# A nanobody on the helices of FliS

The target is the flagellar protein FliS from Bacillaceae: MKMQLTNTEVGMLLIHMGIMRKEIKKALKRNYSLSEAKRQLACYDSIIDLLGRVVDDTKKLCDIDFSDEQKEMLASFIYSYTTIIKQEAGREKIDASDILQAFENIAARLEGGRHAYAETI

The starting binder is a nanobody: QVQLAESGGGLVQPGGSLRLSCSASGGIDSLLIMGWYRQAPGKQRELVASILIRSSKYTNYADSVKGRFTISRDNVEKRVYLEMNNLKPEDTAVYYCNAFKSGTEYWGQGTQVTVSS

Structure prediction before any mutation:
């Protein structure tokens, strides 16, 4: 799936996926067989590597071609992570509107091929 | 393979400042994300700040340090810094440099920061 993201969206997605990798690995091990968890984590890491290749401070827009498997993993990550952020922001009275808006905009652009996801986190 | 080295820890009074530094064997330019974590006695290791290496614009901070700490990279010295201002006793911890590349995390050995009167 070809899509455009702003360089800001790429940077935010990259840094937050990097930060959450340990928790994603734990969740995958909890929910999948060893071999499937490894395959899913490899897909997660391939997204990080792809985002790292395209981030560029001199550009406003980044063209990205996600595989179907990458799109599914990315959509699942955004759903799980924004759910957590909303819960924590509500409890702690933290303003998370900028980060939530960015992730929700990305998720909306993924919806063309999206289907109901099982929670993976 | 990649070895991270921290420096700049120490003892400081409340309200004081410190600057932590982290270097990587072979330089930092090949890494994707670097950051700082901290661990106080009896607590879990927690994120303090992160920065993208290929972009100085994208940083992330724990809420407890926003406005007091600044993460940055130096293109000349090839280092990542954590500038810590207005330090509080609750900032007392071992601070660890962290880096990520291609599915692998790297950790430094840690540097002690103690904020005490």
């Amino acid at each position: 799936m070809k899509m455009q993201l702003t360089n800001t969206e790429v940077g935010m997605l990259l840094i937050h996926m990097g930060i959450m990798r340990k928790e994603i690995k734990k969740a995958l091990k909890r929910n999948y067989s060893l071999s499937e968890a490894k395959r899913q984590l490899a897909c997660y890491d391939s997204i990080i590597d792809l985002l790292g290749r395209v981030v560029d401070d001199t550009k406003k827009l980044c063209d990205i071609d996600f595989s179907d498997e990458q799109k599914e993993m990315l959509a699942s990550f955004i759903y799980s992570y924004t759910t957590i952020i909303k819960q924590e922001a509500g409890r702690e009275k933290i303003d998370a509107s900028d980060i939530l808006q960015a992730f929700e905009n990305i998720a909306a652009r993924l919806e063309g091929g999206r289907h109901a996801y099982a929670e993976t986190i | 393979q990649v070895q991270l080295a921290e420096s700049g820890g120490g003892l400081v009074q409340p309200g004081g400042s410190l600057r932590l530094s982290c270097s990587a064997s072979g330089g930092i330019d090949s890494l994707l994300i670097m950051g700082w974590y901290r661990q106080a006695p009896g607590k879990q290791r927690e994120l303090v700040a992160s920065i993208l290496i290929r972009s100085s614009k994208y940083t992330n901070y724990a809420d407890s340090v926003k406005g007091r700490f600044t993460i940055s990279r130096d293109n000349v010295e090839k280092r990542v810094y954590l500038e810590m201002n207005n330090l509080k006793p609750e900032d007392t911890a071992v601070y660890y440099c962290n880096a990520f590349k291609s599915g692998t995390e790297y950790w430094g050995q840690g540097t002690q920061v103690t904020v005490s009167s």

The site on FliS is mostly helical. One stretch, N7 to K22, offers greasy side chains and two glycines, G11 and G18. Another, D45 to R53, leads into a loop carrying V55 and D57. Nanobody numbering is sequential along the chain.

All structures and binding effects here are predictions from computer-built interfaces, not measurements.

## The CDR loops against the helices

Q: Do I to Y at position 33 and Y to W at position 58 favour binding?

A: They are predicted to disfavour it strongly. In the starting design, I33 in CDR1 rests on the target's L14, while Y58 in CDR2 hydrogen-bonds to the target's N7 and T8 and covers G11. The mutant finds no reliable pose, perhaps because the larger rings do not fit.

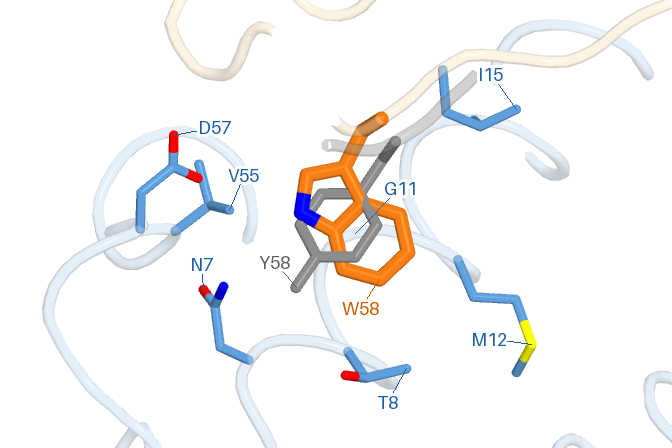
Y to W at position 58 near target N7, T8 and G11, with the old side chain gray, the new one orange and target residues blue. The close-ups each come from a single predicted structure, whose polar contacts are dashed; the description keeps to bonds found in a majority of the models.

Q: Are F to Y at position 100 and G to W at position 103 likely to hurt?

A: Yes, the prediction worsens. In CDR3, Y100 trades packing on the target's R21 and I48 for contact with G18, including a backbone hydrogen bond. W103 spreads over the target's R21, D45, I48 and D49, but CDR2 loses some packing, suggesting a shifted pose.

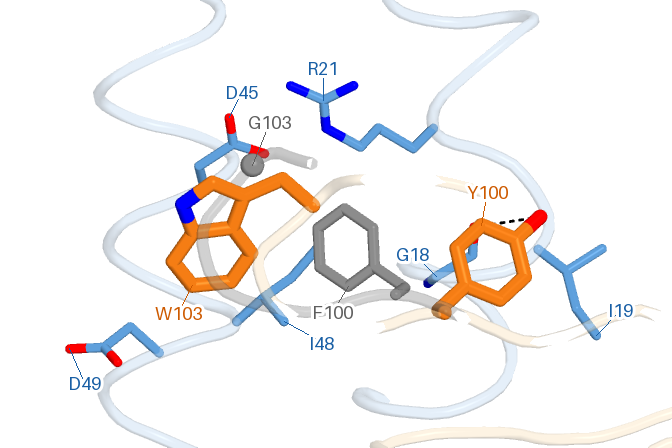
F to Y at position 100 and G to W at position 103, with target G18, R21 and I48.

Q: Is the mutant with S to P at position 56 and Y to F at position 58 a stronger binder?

A: Yes, it is predicted to be, and becomes the running best. F58 still covers the target's T8 and G11 but loses the tyrosine's hydrogen bonds, which seem dispensable. P56, like the serine, only grazes the target's D57; it may stiffen CDR2.

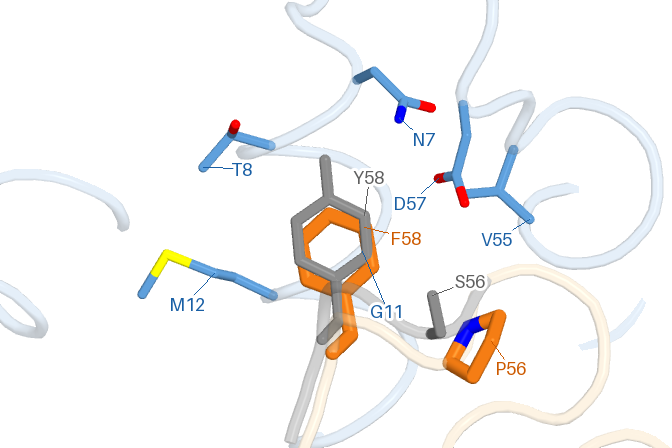
S to P at position 56 and Y to F at position 58, with target T8, G11 and D57.

Q: How do S to G at position 102 and G to S at position 103 affect recognition?

A: Predicted recognition suffers. Position 102 loses its faint touch on the target's D49, and 103 swaps a backbone hydrogen bond to the target's R21 for packing on R21 and D45. The binder's F100 slips from R21 and I48 to G18, which may be the cost.

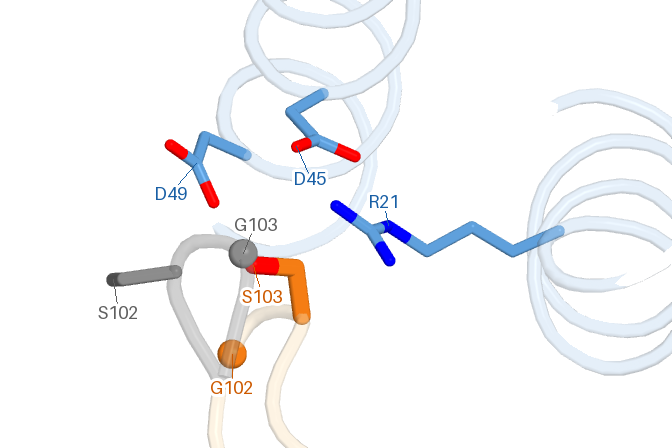
S to G at position 102 and G to S at position 103, with target R21, D45 and D49.

Q: What do K to G at position 57 and S to G at position 102 do to the bound state?

A: The modelled bound state is destabilised. The binder's K57 only brushed the target's N7 and D57, and position 102 stays marginal, so contacts explain little. The glycines may make their loops too flexible.

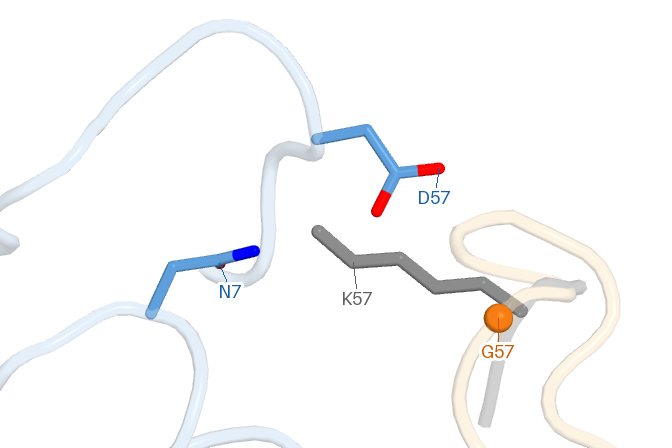
K to G at position 57, with target N7 and D57.

## CDR2 and the CDR3 edge

Q: Do R to K at position 54 and G to S at position 103 favour binding?

A: They do in the prediction, and both join the running best. K54 keeps the arginine's hydrogen bond to the target's G52 backbone and adds packing on V55, which suits lysine's hydrocarbon stem. S103 trades the backbone bond to the target's R21 for a hydrogen bond to D45. Either edit could be responsible.

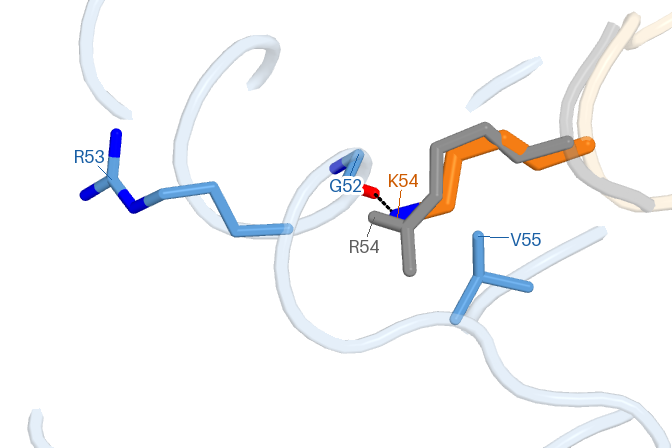
R to K at position 54, with target G52, R53 and V55.

Q: Would L to R at position 52 and S to G at position 103 hurt the interaction?

A: Yes, the prediction is far worse, with no dependable pose. The binder's L52 sat on the target's G11, L14 and I15, a nonpolar patch that probably cannot accommodate a charge. Glycine also removes the hydroxyl that reached the target's D45.

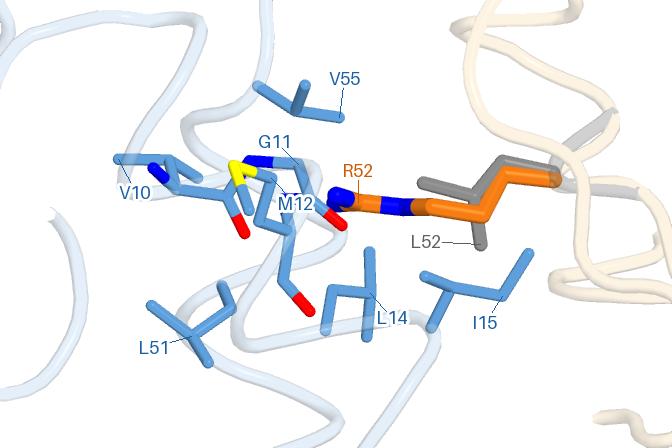
L to R at position 52, overlaid on the earlier design's pose, with target G11, L14 and I15.

Q: Do L to S at position 52 and S to Q at position 102 make a stronger binder?

A: No, it is predicted to be much weaker. S52 hardly reaches the target's L14 and I15, and the binder's K54 loses its hold. Q102 gains a backbone hydrogen bond to the target's D49, apparently too little to replace the leucine's hydrophobic packing.

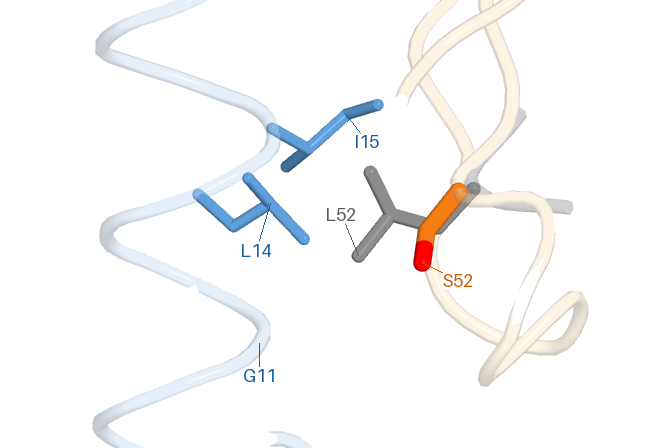
L to S at position 52, with target G11, L14 and I15.

Q: What happens to recognition with K to F at position 54 and F to V at position 100?

A: Predicted recognition suffers badly, and no convincing pose emerges. Phenylalanine lacks lysine's donor for the target's G52 backbone, and valine is probably too short to span the target's R21 and I48. Either loss could matter.

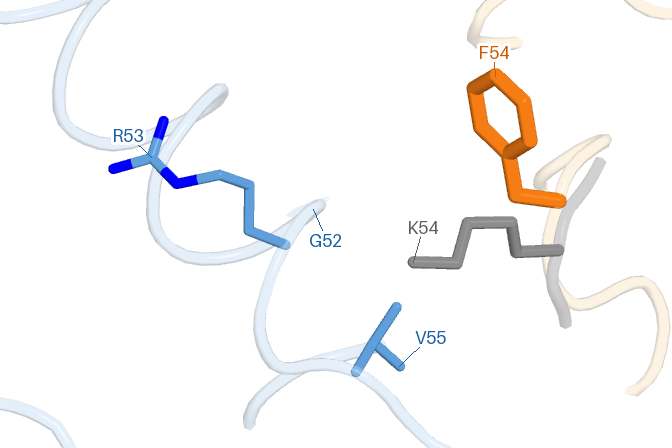
K to F at position 54, with target G52, R53 and V55.

Q: How do S to T at position 55 and T to L at position 59 change the bound state?

A: They are predicted to destabilise it. T55 packs on the target's V55 and D57 but drops the serine's hydrogen bond to D57, and L59 loses a faint contact with the target's I15. A new salt bridge from the binder's K57 to D57 does not appear to compensate.

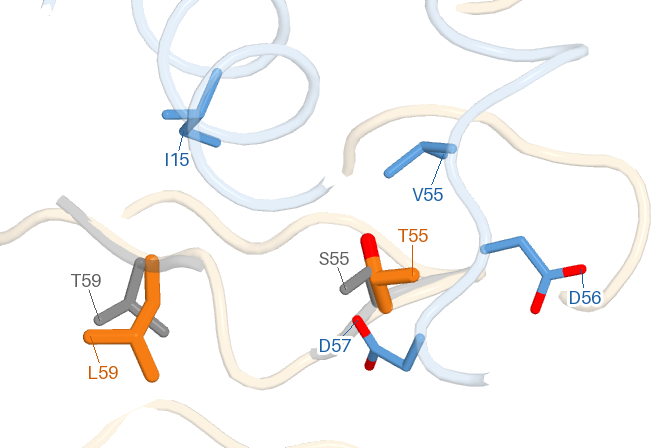
S to T at position 55 and T to L at position 59, with target I15, V55 and D57.

Q: Is binding favoured by S to Y at position 50 and S to T at position 102?

A: No, it is strongly disfavoured in the model. Y50 meets the target's I15 and I19 as serine did, and T102 shifts from the target's D49 to D45. The binder's L32 leaves I48 and G52, and S103 loses its hydrogen bond, so the ring may be wedging the partners apart.

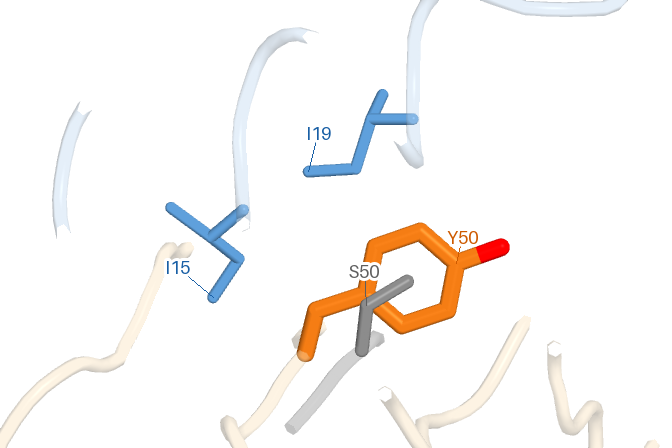
S to Y at position 50, with target I15 and I19.

## The helix face from N7 to I19

Q: Are S to N at position 30 and F to V at position 58 likely to hurt?

A: No, predicted binding stays about the same, and neither edit is kept. Position 30 in CDR1 makes no lasting contact either way. V58 keeps the target's G11 but loses T8. The binder's S55 gains a hydrogen bond to N7 while L32 loses packing, perhaps an even trade.

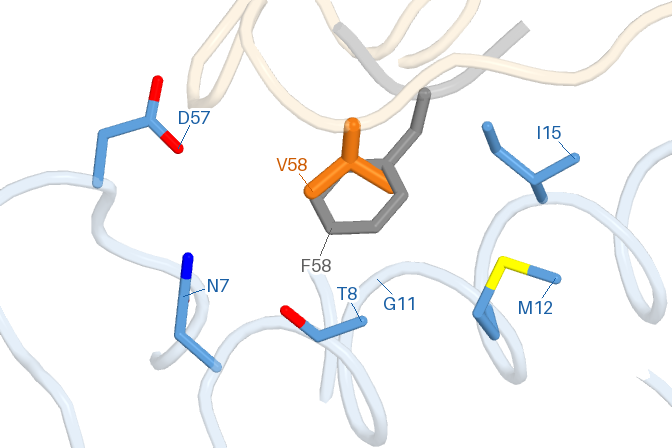
F to V at position 58, with target N7, T8 and G11.

Q: Do L to I at position 31 and F to V at position 58 give a stronger binder?

A: Yes, in the prediction, and this becomes the running best. V58 sits on the target's G11 and M12 instead of T8 and G11. The binder's S55 bonds to N7 and I33 reaches I15, although L32 loses its packing. Position 31 has no steady contact before or after, so contacts do not explain why this pairing beats the previous one.

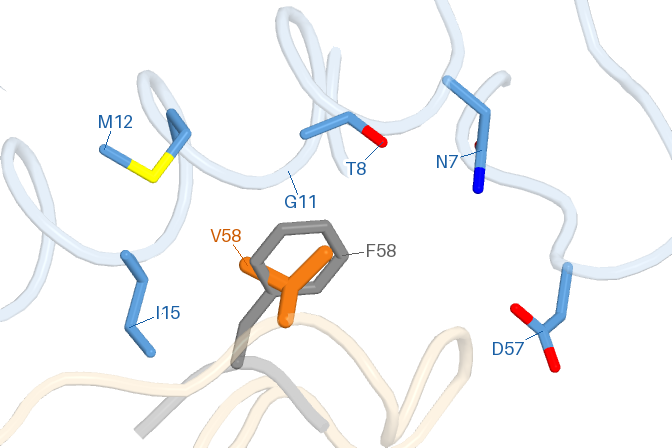
F to V at position 58, with target G11 and M12.

Q: How is recognition affected by V to I at position 58 and S to G at position 103?

A: Predicted recognition is essentially unchanged, and the running best stays. I58 covers the target's T8 and G11 rather than G11 and M12, a similar job for a similar side chain. S103 by now only skims the target's R21 and D45, as does glycine.

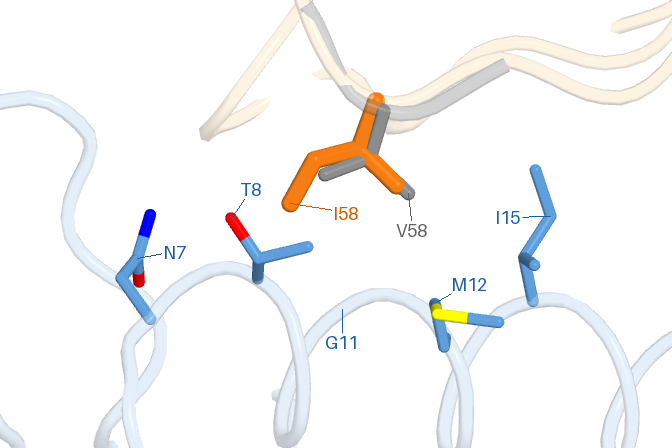
V to I at position 58, with target T8, G11 and M12.

Q: What is the impact of S to E at position 50 and S to T at position 103 on the bound state?

A: The modelled bound state is greatly destabilised. Position 50 moves from the target's I15 to I19, and the binder's framework L47 loses I19. T103 does pack on the target's R21 and D45, but a carboxylate beside isoleucines is probably costly.

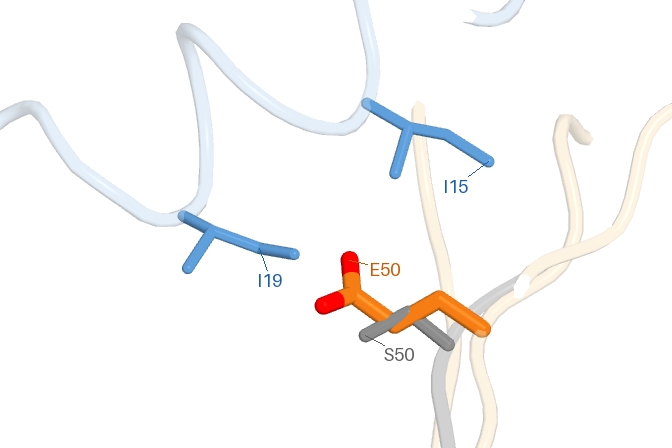
S to E at position 50, with target I15 and I19.

Q: Do P to S at position 56 and V to F at position 58 favour binding?

A: These reversions are predicted to disfavour it. F58 returns from the target's M12 to T8, while position 56 still only grazes D57. The binder's S55 loses its bond to N7, suggesting that proline, valine or both help position it.

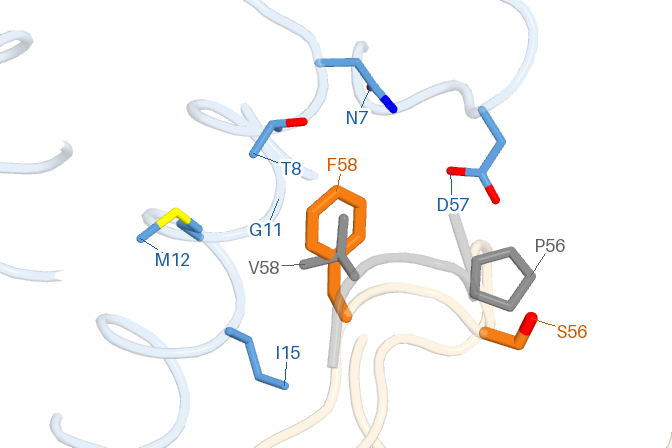
P to S at position 56 and V to F at position 58, with target N7, T8, M12 and D57.

## The surface around G18

Q: Would F to Y at position 100 and S to I at position 103 harm the interaction?

A: Yes, the predicted harm is large. F100 spans the target's G18, R21 and I48, whereas Y100 keeps only G18, possibly because its hydroxyl displaces the ring. I103 stays as peripheral as the serine.

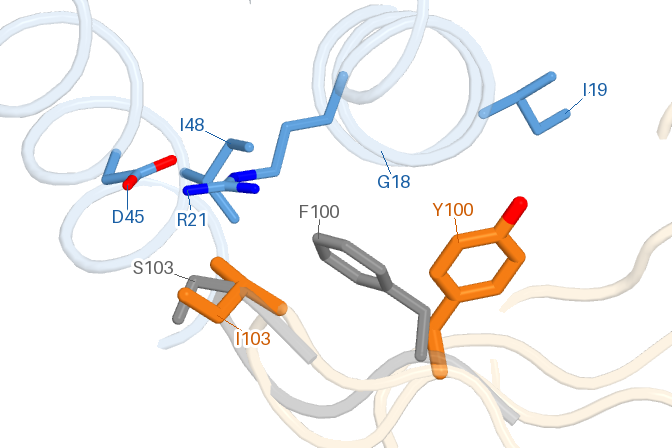
F to Y at position 100 and S to I at position 103, with target G18, R21 and I48.

Q: Is the mutant with I to R at position 33 and T to M at position 59 stronger?

A: No, it is predicted to be far weaker and has no trustworthy pose. I33 lay on the target's I15 and G18, while T59 merely brushed I15. A long, charged side chain on that nonpolar surface is the likelier problem.

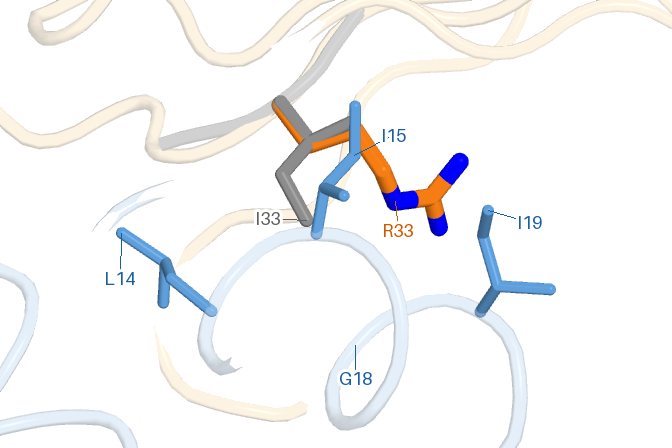
I to R at position 33, overlaid on the earlier design's pose, with target I15 and G18.

Q: What do F to L at position 100 and S to Y at position 102 mean for recognition?

A: Predicted recognition suffers. L100 keeps the target's G18 but loses R21 and I48, and Y102 replaces the serine's hydrogen bond to the target's D49 with packing. Both changes plausibly loosen CDR3.

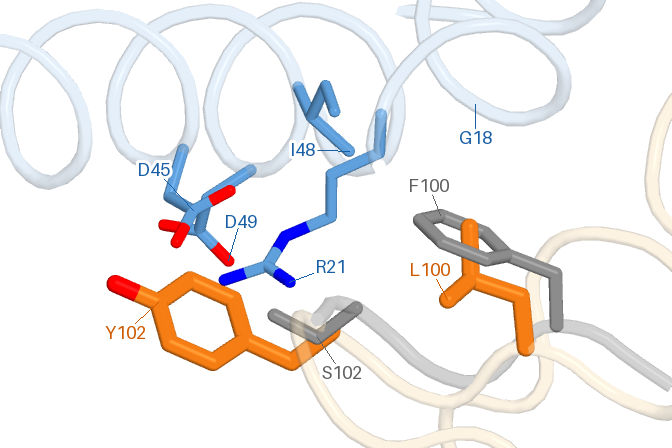
F to L at position 100 and S to Y at position 102, with target G18, R21, I48 and D49.

## What FliS wants from a binder

The best design overall carries I31, K54, P56, V58 and S103. Its interface is confidently modelled, and it is predicted to bind far better than the start.

Its sequence is: QVQLAESGGGLVQPGGSLRLSCSASGGIDSILIMGWYRQAPGKQRELVASILIKSPKVTNYADSVKGRFTISRDNVEKRVYLEMNNLKPEDTAVYYCNAFKSSTEYWGQGTQVTVSS

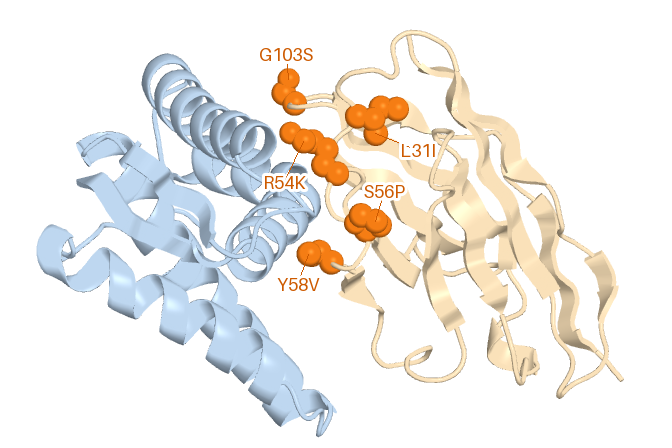
The final complex, with FliS pale blue, the nanobody pale orange and side chains that differ from the start as orange spheres.

Because edits came in pairs, preferences at single positions are inferences. The predictions favour a nonpolar centre: the binder's I33, L47, L52 and V58 against the helix from G11 to I19, with a small serine at 50 and isoleucine apparently acceptable at 58. Phenylalanine at 100 bridges the target's G18, R21 and I48, and every mutant replacing it fares worse.

Around the rim they favour polar partners: the binder's K54 for the target's G52 backbone, S55 for N7 and D57, S102 for D49, and E105 in a salt bridge with K22. Proline suits 56, and serine or glycine seems to suit 103.

They argue against charges or large rings at 33 and 50, polar replacements for L52, and glycine at 102.